# Substitutions in an antibody Fv directed at a Bacteroidota SRPBCC domain-containing protein

Target sequence: MEKFKITVKLNCKAKDVFTGWLNSKTHSAFTGGAEAVTSVNEGGSFSAYDGYITGTNVEIFPHKRIIQKWRTTEFDESDKDSVLELLFTQKEDYTLMALSHTNIPDGQGEKYKKGWKDHYFTFMKKYFEKETV

Starting Fv: VH: EVQLVQSGAEVKKPGASVKVSCKASGYTLTSHYMHWVRQAPGQGLEWIGYINPDTGKTTYRRKFQGRVTMTADTSTSTVYMELSSLRSEDTAVYYCARQAPGWFRVTALLYWGQGTLVTVSS VL: DVQVTQSPSSLSASVGDRVTITCRSSQSLRPNLSKNDLSWYLHKPGKAPQLLIYEAKRRASGVPDRFSGSGSGTDFTLTISSLQPEDFATYYCQQYKELPLTFGQGTKVEIK

The two are predicted to dock like this:
């Protein structure tokens, strides 16, 4: 099992990125338009990135923290879901989002670490730059 | 609904170049790799290469290296494939194809354009 | 380069027949224990190829359940359980484990 933690600075309020993560249309924008179907409920299922990503909400702490079980189509059938934790820290004029990803199948950790940066953070930064204009 | 619409048929002489366009709709162009595949008359499918439209990075099959250039224009949601120094054996139907989702790799070719016939004759 | 070879090159069958097409890879296509980087396409003259099967056994969205894929490692099979008139086409396997992406030579299925 592999794990990592990465962070991104977002020019937004914590509540906006939190709400956007759980909103289907906004989550889709966070990936450059890949389809997402989200749920706001603990225990609710979700899919993202045109079905590449699936999982369930484990715990939701409004505007502060989201814990999800998480997998991709590259997980083996015998692999248990990984665990994704998002922590949103409101700063004076931006939000720091800390992403902790644990229980990752062996050999896949560095790939997902790069994937989060390339396929989420890049688009999330662009999304919130438009709103600060 | 994802759609890939290619430019029309072309007739070229040996030694010329051709540039085929592929306009994408129904998704954001930069989110997936775009591949090009051709089929010459009486032949099977032959992969040419792909472009990552987000970065502009390309990978070409060795036999096309030096003759093919793929580019992307995100403002028009269009990718292009240009093939130079055309020969009669380059006569083929050329397809663009968007892969299935995959973050760090090539995957199966899920959505296909309608194809563009390029005929090279003297 | 990873090569994939199909068998047979062509076949004739009647509506309702069970048809099988094989694809053999020069190297294992298995990136992990349960998944293989092999796809199957249907191609008719004048039309774009259509993805039927990916990961050796997963049916693409909208593909009828008479199409199935099986196999692992180097040996793969596409099965059409009950051939229909619209299944007259050329079928290609394709590996996507390594670049360059390579297709089988094709299997032409003709309806008697």
């Amino acid at each position: 099992m592999e794990k990592f933690k990465i962070t991104v600075k977002l020019n937004c309020k914590a509540k906006d990125v939190f709400t956007g993560w759980l909103n289907s249309k906004t989550h889709s924008a966070f990936t450059g338009g890949a389809e997402a179907v989200t749920s706001v409920n603990e225990g609710g299922s979700f899919s993202a990135y045109d079905g590449y990503i699936t999982g369930t909400n484990v715990e939701i702490f409004p505007h502060k923290r989201i814990i999800q079980k998480w997998r991709t189509t590259e997980f083996d059938e015998s692999d248990k879901d990984s665990v994704l934790e998002l922590l949103f820290t409101q700063k004076e004029d931006y939000t720091l989002m800390a992403l902790s990803h644990t229980n990752i199948p062996d050999g896949q950790g560095e790939k997902y670490k790069k994937g989060w940066k390339d396929h989420y953070f890049t688009f999330m930064k662009k999304y919130f730059e438009k709103e600060t204009v | 609904e994802v759609q890939l619409v290619q430019s029309g048929a072309e007739v070229k002489k040996p030694g010329a170049s051709v540039k085929v366009s592929c306009k994408a709709s129904g998704y954001t162009l930069t989110s997936h790799y775009m591949h090009w595949v051709r089929q010459a008359p009486g032949q099977g499918l032959e992969w040419i290469g792909y472009i990552n439209p987000d970065t502009g990075k390309t990978t070409y099959r060795r036999k096309f290296q030096g003759r093919v250039t793929m580019t992307a224009d995100t403002s028009t949601s269009t990718v292009y494939m240009e093939l130079s120094s055309l020969r009669s054996e380059d006569t083929a139907v050329y397809y663009c194809a968007r892969q299935a989702p995959g973050w760090f790799r090539v995957t199966a070719l899920l959505y296909w354009g309608q194809g563009t016939l390029v005929t090279v004759s003297s | 380069d990873v090569q994939v070879t199909q068998s047979p090159s062509s076949l004739s069958a009647s509506v309702g027949d069970r048809v099988t097409i094989t694809c053999r890879s020069s190297q294992s296509l298995r990136p992990n224990l349960s998944k293989n980087d092999l796809s199957w396409y249907l191609h008719k003259p004048g039309k774009a190829p259509q993805l039927l099967i990916y990961e050796a056994k997963r049916r693409a969205s909208g593909v009828p359940d008479r199409f199935s894929g099986s196999g692992s490692g180097t040996d793969f099979t596409l099965t059409i359980s009950s051939l229909q008139p619209e299944d007259f086409a050329t079928y290609y396997c394709q590996q996507y484990k390594e670049l360059p992406l390579t297709f089988g030579q094709g299997t032409k299925v003709e309806i008697k």

The site on the target, an SRPBCC domain-containing protein from Bacteroidota, combined a largely aromatic surface (Y49, Y52, I53 and helical residues from Y112 to Y120) with an acidic loop bearing E74, D76 and E77. In the starting design, CDR-H3 met the aromatic surface and E74, CDR-L1 lay along the acidic loop, and CDR-H1 reached G32 and Y49.

All structures and binding changes were computed by modelling each variant, not measured. Antibody residues are labelled heavy or light and numbered sequentially along each chain; unlabelled residues belong to the target. Each trial modified the working design, the best variant up to that point.

## Heavy G102L/W103Y

In CDR-H3, heavy G102 grazed Y52, while heavy W103 lay against Y49, Y52, I53, Y112, G115, W116, H119 and Y120. Against this double substitution, the working design held a large predicted advantage. The variant could not be placed reliably. A smaller, more polar ring or crowding by leucine might have been responsible.

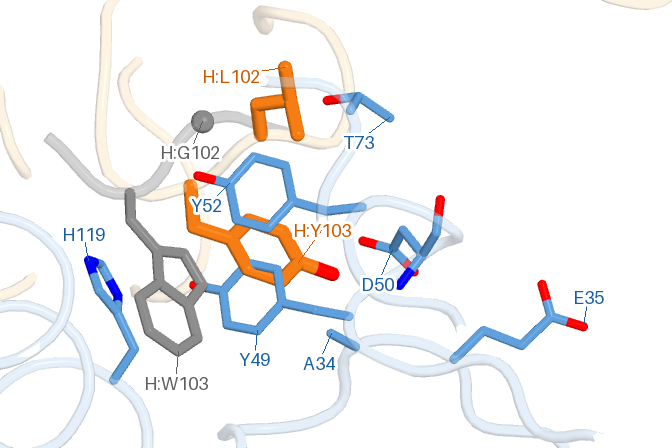
Heavy G102L/W103Y overlaid on the earlier pose near Y49, Y52 and H119, with old side chains gray, new ones orange and target residues blue. These views use one predicted model apiece and draw its polar contacts as dashes; the text counts only contacts that most of the models share.

## Heavy D54A

Heavy D54, in CDR-H2, had no consistent contact with the target. The alanine variant was predicted to bind about as well as the working design and was not retained. Alanine also found no partner, suggesting that the position contributed little.

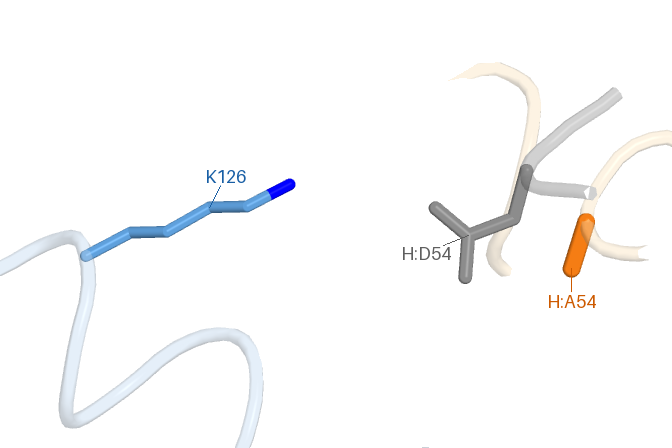
Heavy D54A, shown with K126.

## Light S34D

Light S34, in CDR-L1, rested against E77 and hydrogen-bonded to its backbone. With aspartate, predicted binding went down. No dependable pose emerged, although repulsion between the new carboxylate and the acidic loop was a plausible cause.

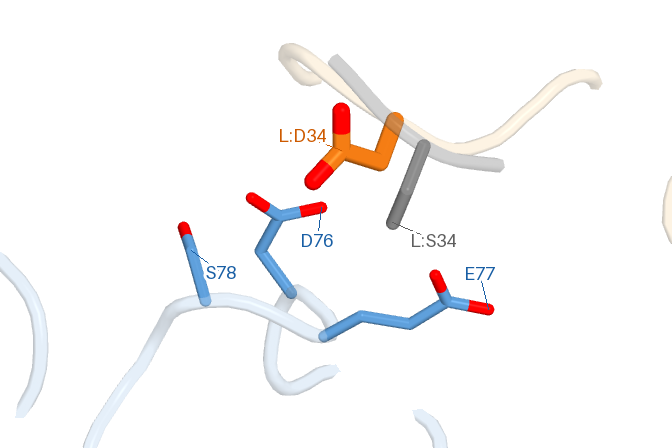
Light S34D overlaid on the earlier pose beside D76, E77 and S78.

## Heavy F104L

Heavy F104, in CDR-H3, contacted E74, K111 and Y112. Modelling placed the leucine variant level with the working design, which was kept. Leucine touched only K111, so the aromatic ring appeared dispensable.

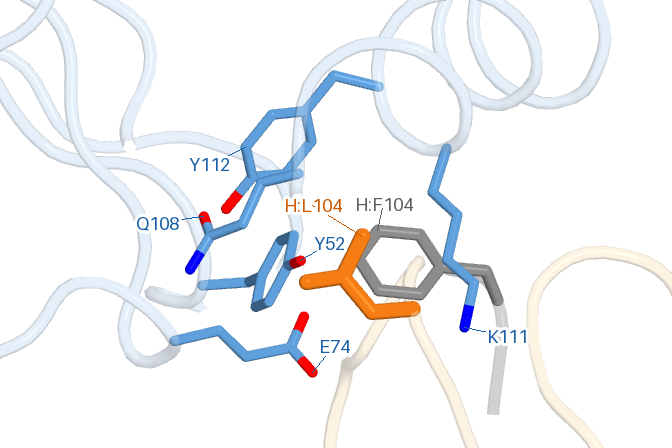
Heavy F104L among E74, K111 and Y112.

## Light P31R

Light P31, in CDR-L1, made no lasting target contact. With arginine, the direction of predicted binding was sharply upward. The new side chain formed a salt bridge with E74, probably helping by bringing a complementary charge within reach of the acidic loop. This variant became the working design.

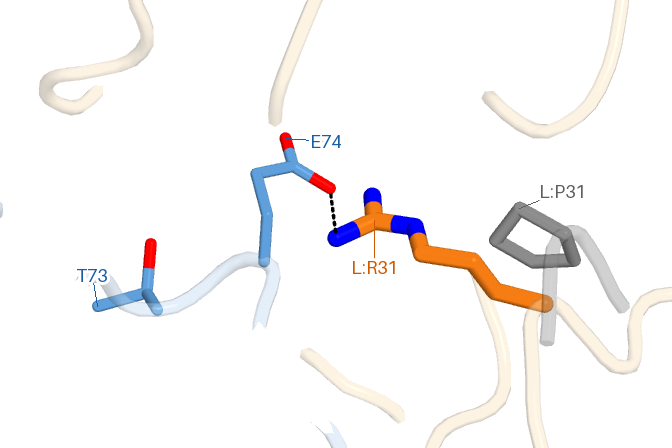
Light P31R beside T73 and E74.

## Heavy W103F

Heavy W103 occupied the aromatic surface, where it now also touched W70. Comparison with the phenylalanine variant gave the working design a wide computed advantage. The variant's pose was uncertain. Phenylalanine preserved aromatic character, so the loss suggested a need for the larger indole ring.

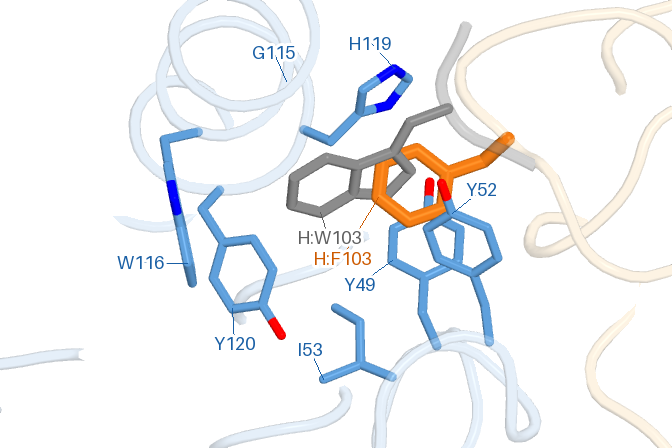
Heavy W103F with Y49, Y52, W116 and Y120.

## Heavy S31V/F104M

Heavy S31, in CDR-H1, hydrogen-bonded through its backbone to Y49, and heavy F104 still met E74, K111 and Y112. Relative to the working design, the variant was expected to bind better, and both substitutions were carried forward. Valine lay against A34 and Y49, methionine kept the phenylalanine's partners and added Q108, and heavy W103 gained a backbone hydrogen bond to Y52. Closer packing probably helped, but neither substitution could be credited alone.

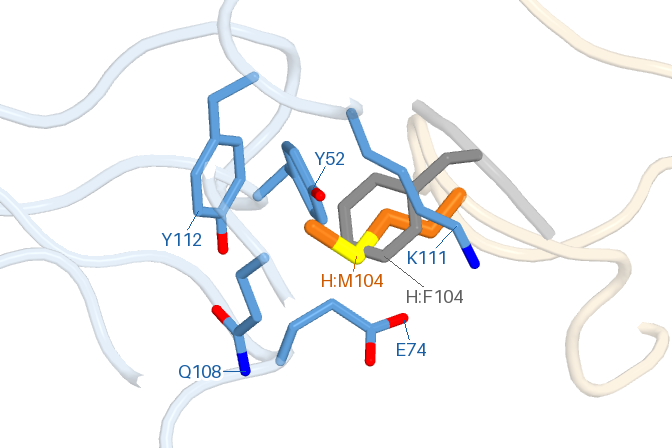
Heavy F104M with E74, Q108, K111 and Y112.

## Light K35S

Light K35, in CDR-L1, hydrogen-bonded to the backbone of T73 and F75. With serine, predicted binding fell steeply. Serine only brushed D76, and heavy M104 lost E74, Q108 and Y112 while gaining K114. Lysine's long reach to the target backbone may therefore have steadied CDR-H3 as well.

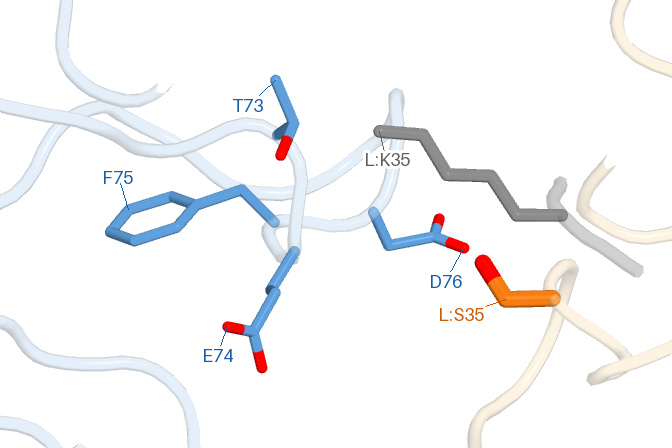
Light K35S beside T73, F75 and D76.

## Heavy G102S

Heavy G102 made only marginal contact with Y52. The calculation placed the serine variant above the working design, which it replaced. Serine hydrogen-bonded to E74, suggesting that a small donor suited this position, though it may also have stiffened the loop.

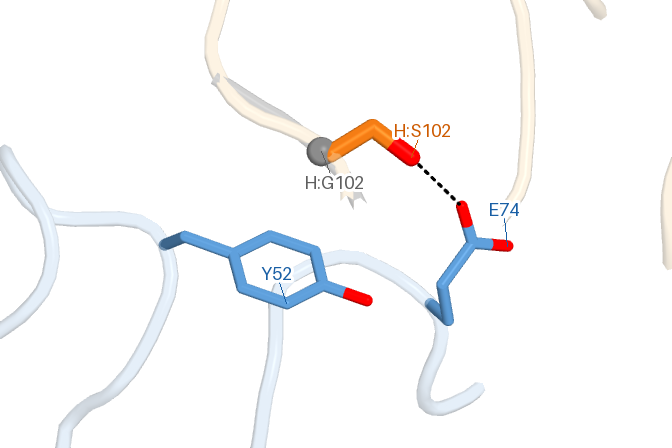
Heavy G102S with Y52 and E74.

## Light L33I/S34D

In CDR-L1, light L33 formed a backbone hydrogen bond to D76, while light S34 bonded to both D76 and E77. Predicted binding moved in neither direction, and the pair was not adopted. Isoleucine had no stable contact and aspartate sat against the like-charged D76, but light N32 gained a hydrogen bond to D76 and light K35 met E74. These gains, or the substitutions adopted in between, may explain why aspartate was now tolerated.

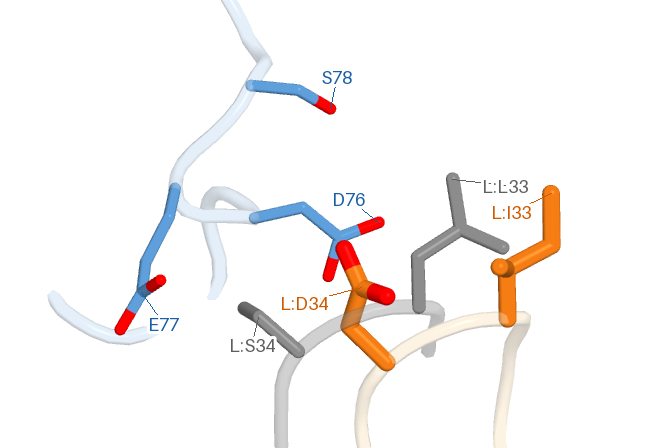
Light L33I/S34D near D76, E77 and S78.

## Heavy P101K/light R31D

Heavy P101, in CDR-H3, rested on D50 and Y52, and light R31 paired with E74. The predicted advantage lay heavily with the working design. No reliable complex was obtained for the variant. Charge reversal beside E74 was a likely cause, although the lysine may also have contributed.

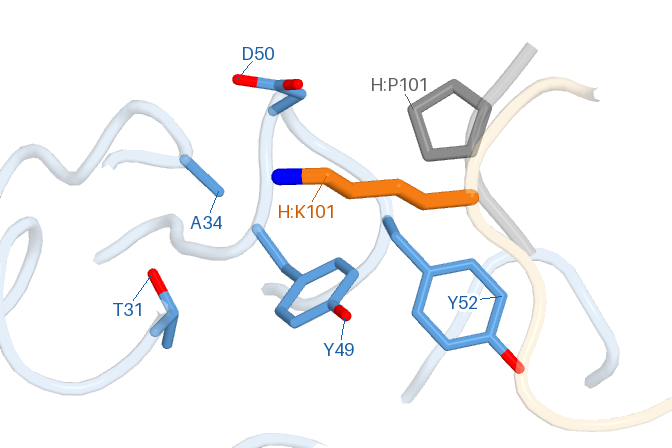
Heavy P101K near Y49, D50 and Y52.

## Heavy V31L/W103G

Heavy V31 touched Y49, while heavy W103 spanned the aromatic surface and bonded through its backbone to Y52. The variant was predicted to bind far worse than the working design, and its placement was unresolved. Removing the indole probably dominated, consistent with heavy W103F, but leucine's effect was not isolated.

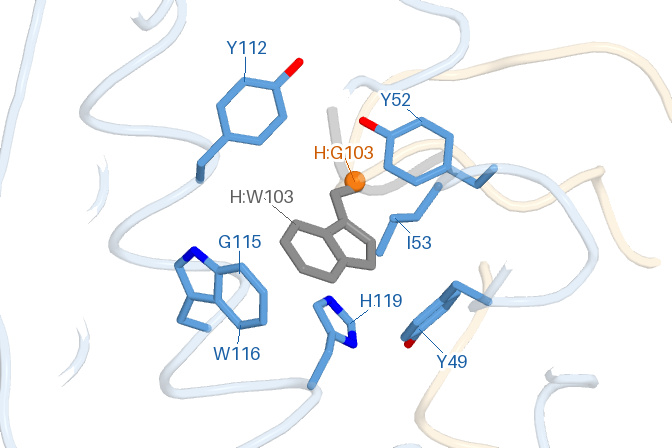
Heavy W103G with Y49, Y52, Y112 and W116.

## Heavy P101Q/light K35M

Heavy P101 contacted D50 and Y52, and light K35 held the backbone of T73 and F75. With both replaced, modelled binding declined. Glutamine lay against Y49 and Y52, while methionine merely skimmed the acidic loop, and light S34 lost its hydrogen bond to E77. Methionine's lack of an amino group offered one explanation, though the glutamine could not be excluded.

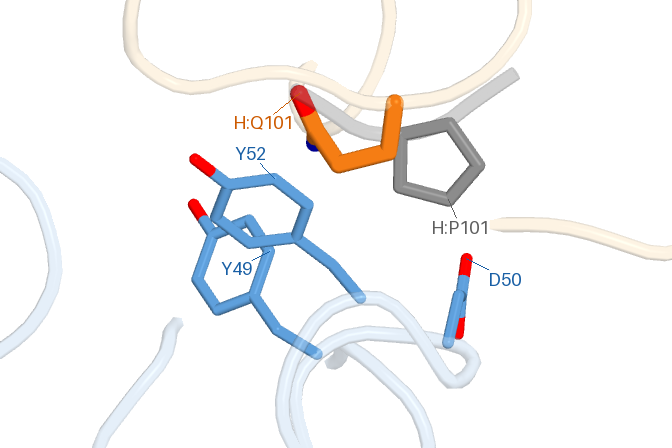
Heavy P101Q beside Y49, D50 and Y52.

## Heavy P101L

Heavy P101, adjoining D50 and Y52, was next replaced by leucine alone. Prediction put the variant far below the working design. Leucine contacted Y49 instead, heavy V31 lost Y49, and heavy H32 no longer rested against D50. The bulkier side chain may have displaced CDR-H1, a cost that a new salt bridge between heavy R98 and D50 apparently did not offset.

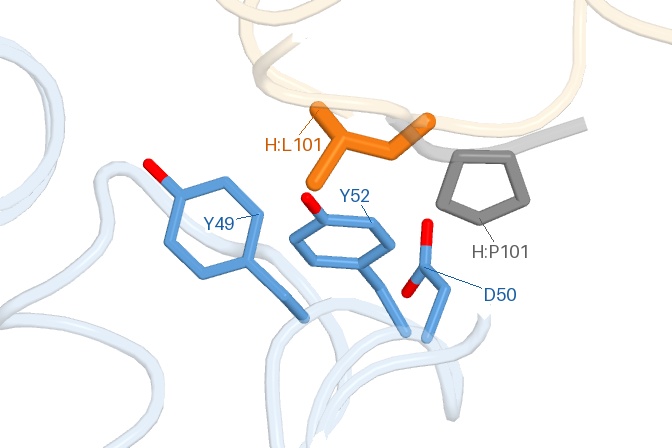
Heavy P101L beside Y49, D50 and Y52.

## Heavy P101A

The same proline, still against D50 and Y52, was changed to alanine. Predicted binding showed no clear shift, and proline was kept. Alanine touched Y49, heavy H32 lost that contact, heavy S102 and heavy W103 lost their hydrogen bonds, and heavy R105 approached the like-charged K111. These contacts did not explain the tie, but the contrast with leucine suggested that small size mattered more than the proline ring.

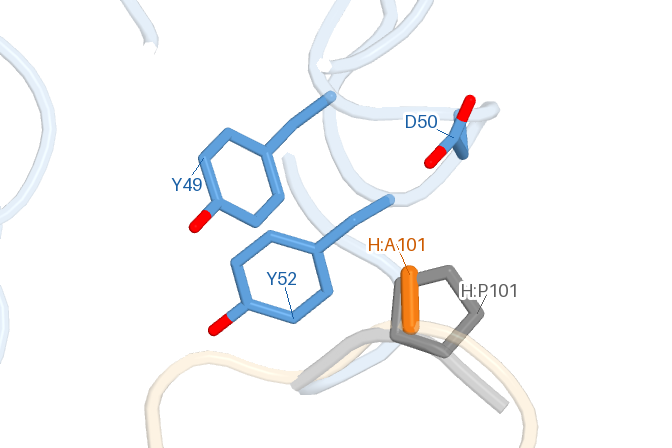
Heavy P101A beside Y49, D50 and Y52.

## Heavy S31V/G102S/F104M with light P31R

The best design combined these substitutions. It had a confidently modelled interface and was predicted to bind far better than the starting Fv.

Final Fv: VH: EVQLVQSGAEVKKPGASVKVSCKASGYTLTVHYMHWVRQAPGQGLEWIGYINPDTGKTTYRRKFQGRVTMTADTSTSTVYMELSSLRSEDTAVYYCARQAPSWMRVTALLYWGQGTLVTVSS VL: DVQVTQSPSSLSASVGDRVTITCRSSQSLRRNLSKNDLSWYLHKPGKAPQLLIYEAKRRASGVPDRFSGSGSGTDFTLTISSLQPEDFATYYCQQYKELPLTFGQGTKVEIK

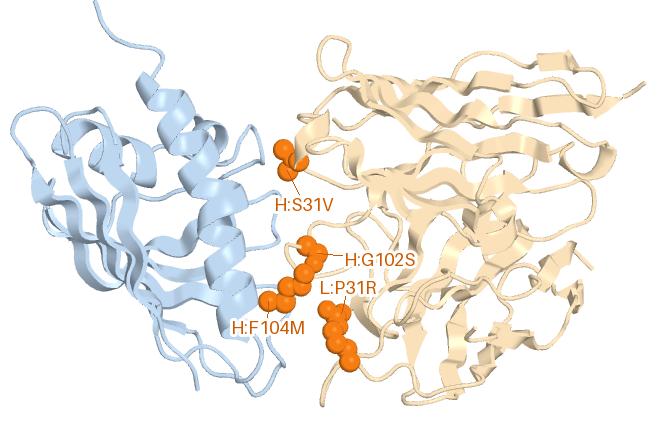
The final complex, with the target pale blue, the binder pale orange and side chains differing from the start as orange spheres.

On the aromatic surface, the predictions favored tryptophan at heavy 103, supported by a compact proline or alanine at heavy 101 and a small hydrogen-bond donor, serine, at heavy 102. Valine at heavy 31 and methionine at heavy 104 were favored as a pair, although heavy 104 tolerated several hydrophobic side chains. Along the acidic loop, the predictions favored positive charge and hydrogen bonding: arginine at light 31 for E74, lysine at light 35 for the backbone of T73 and F75, and serine at light 34 for D76 and E77. They argued against shrinking heavy W103, adding bulk at heavy 101 or removing the amino group of light K35. Acidic substitutions in CDR-L1 were at best tolerated.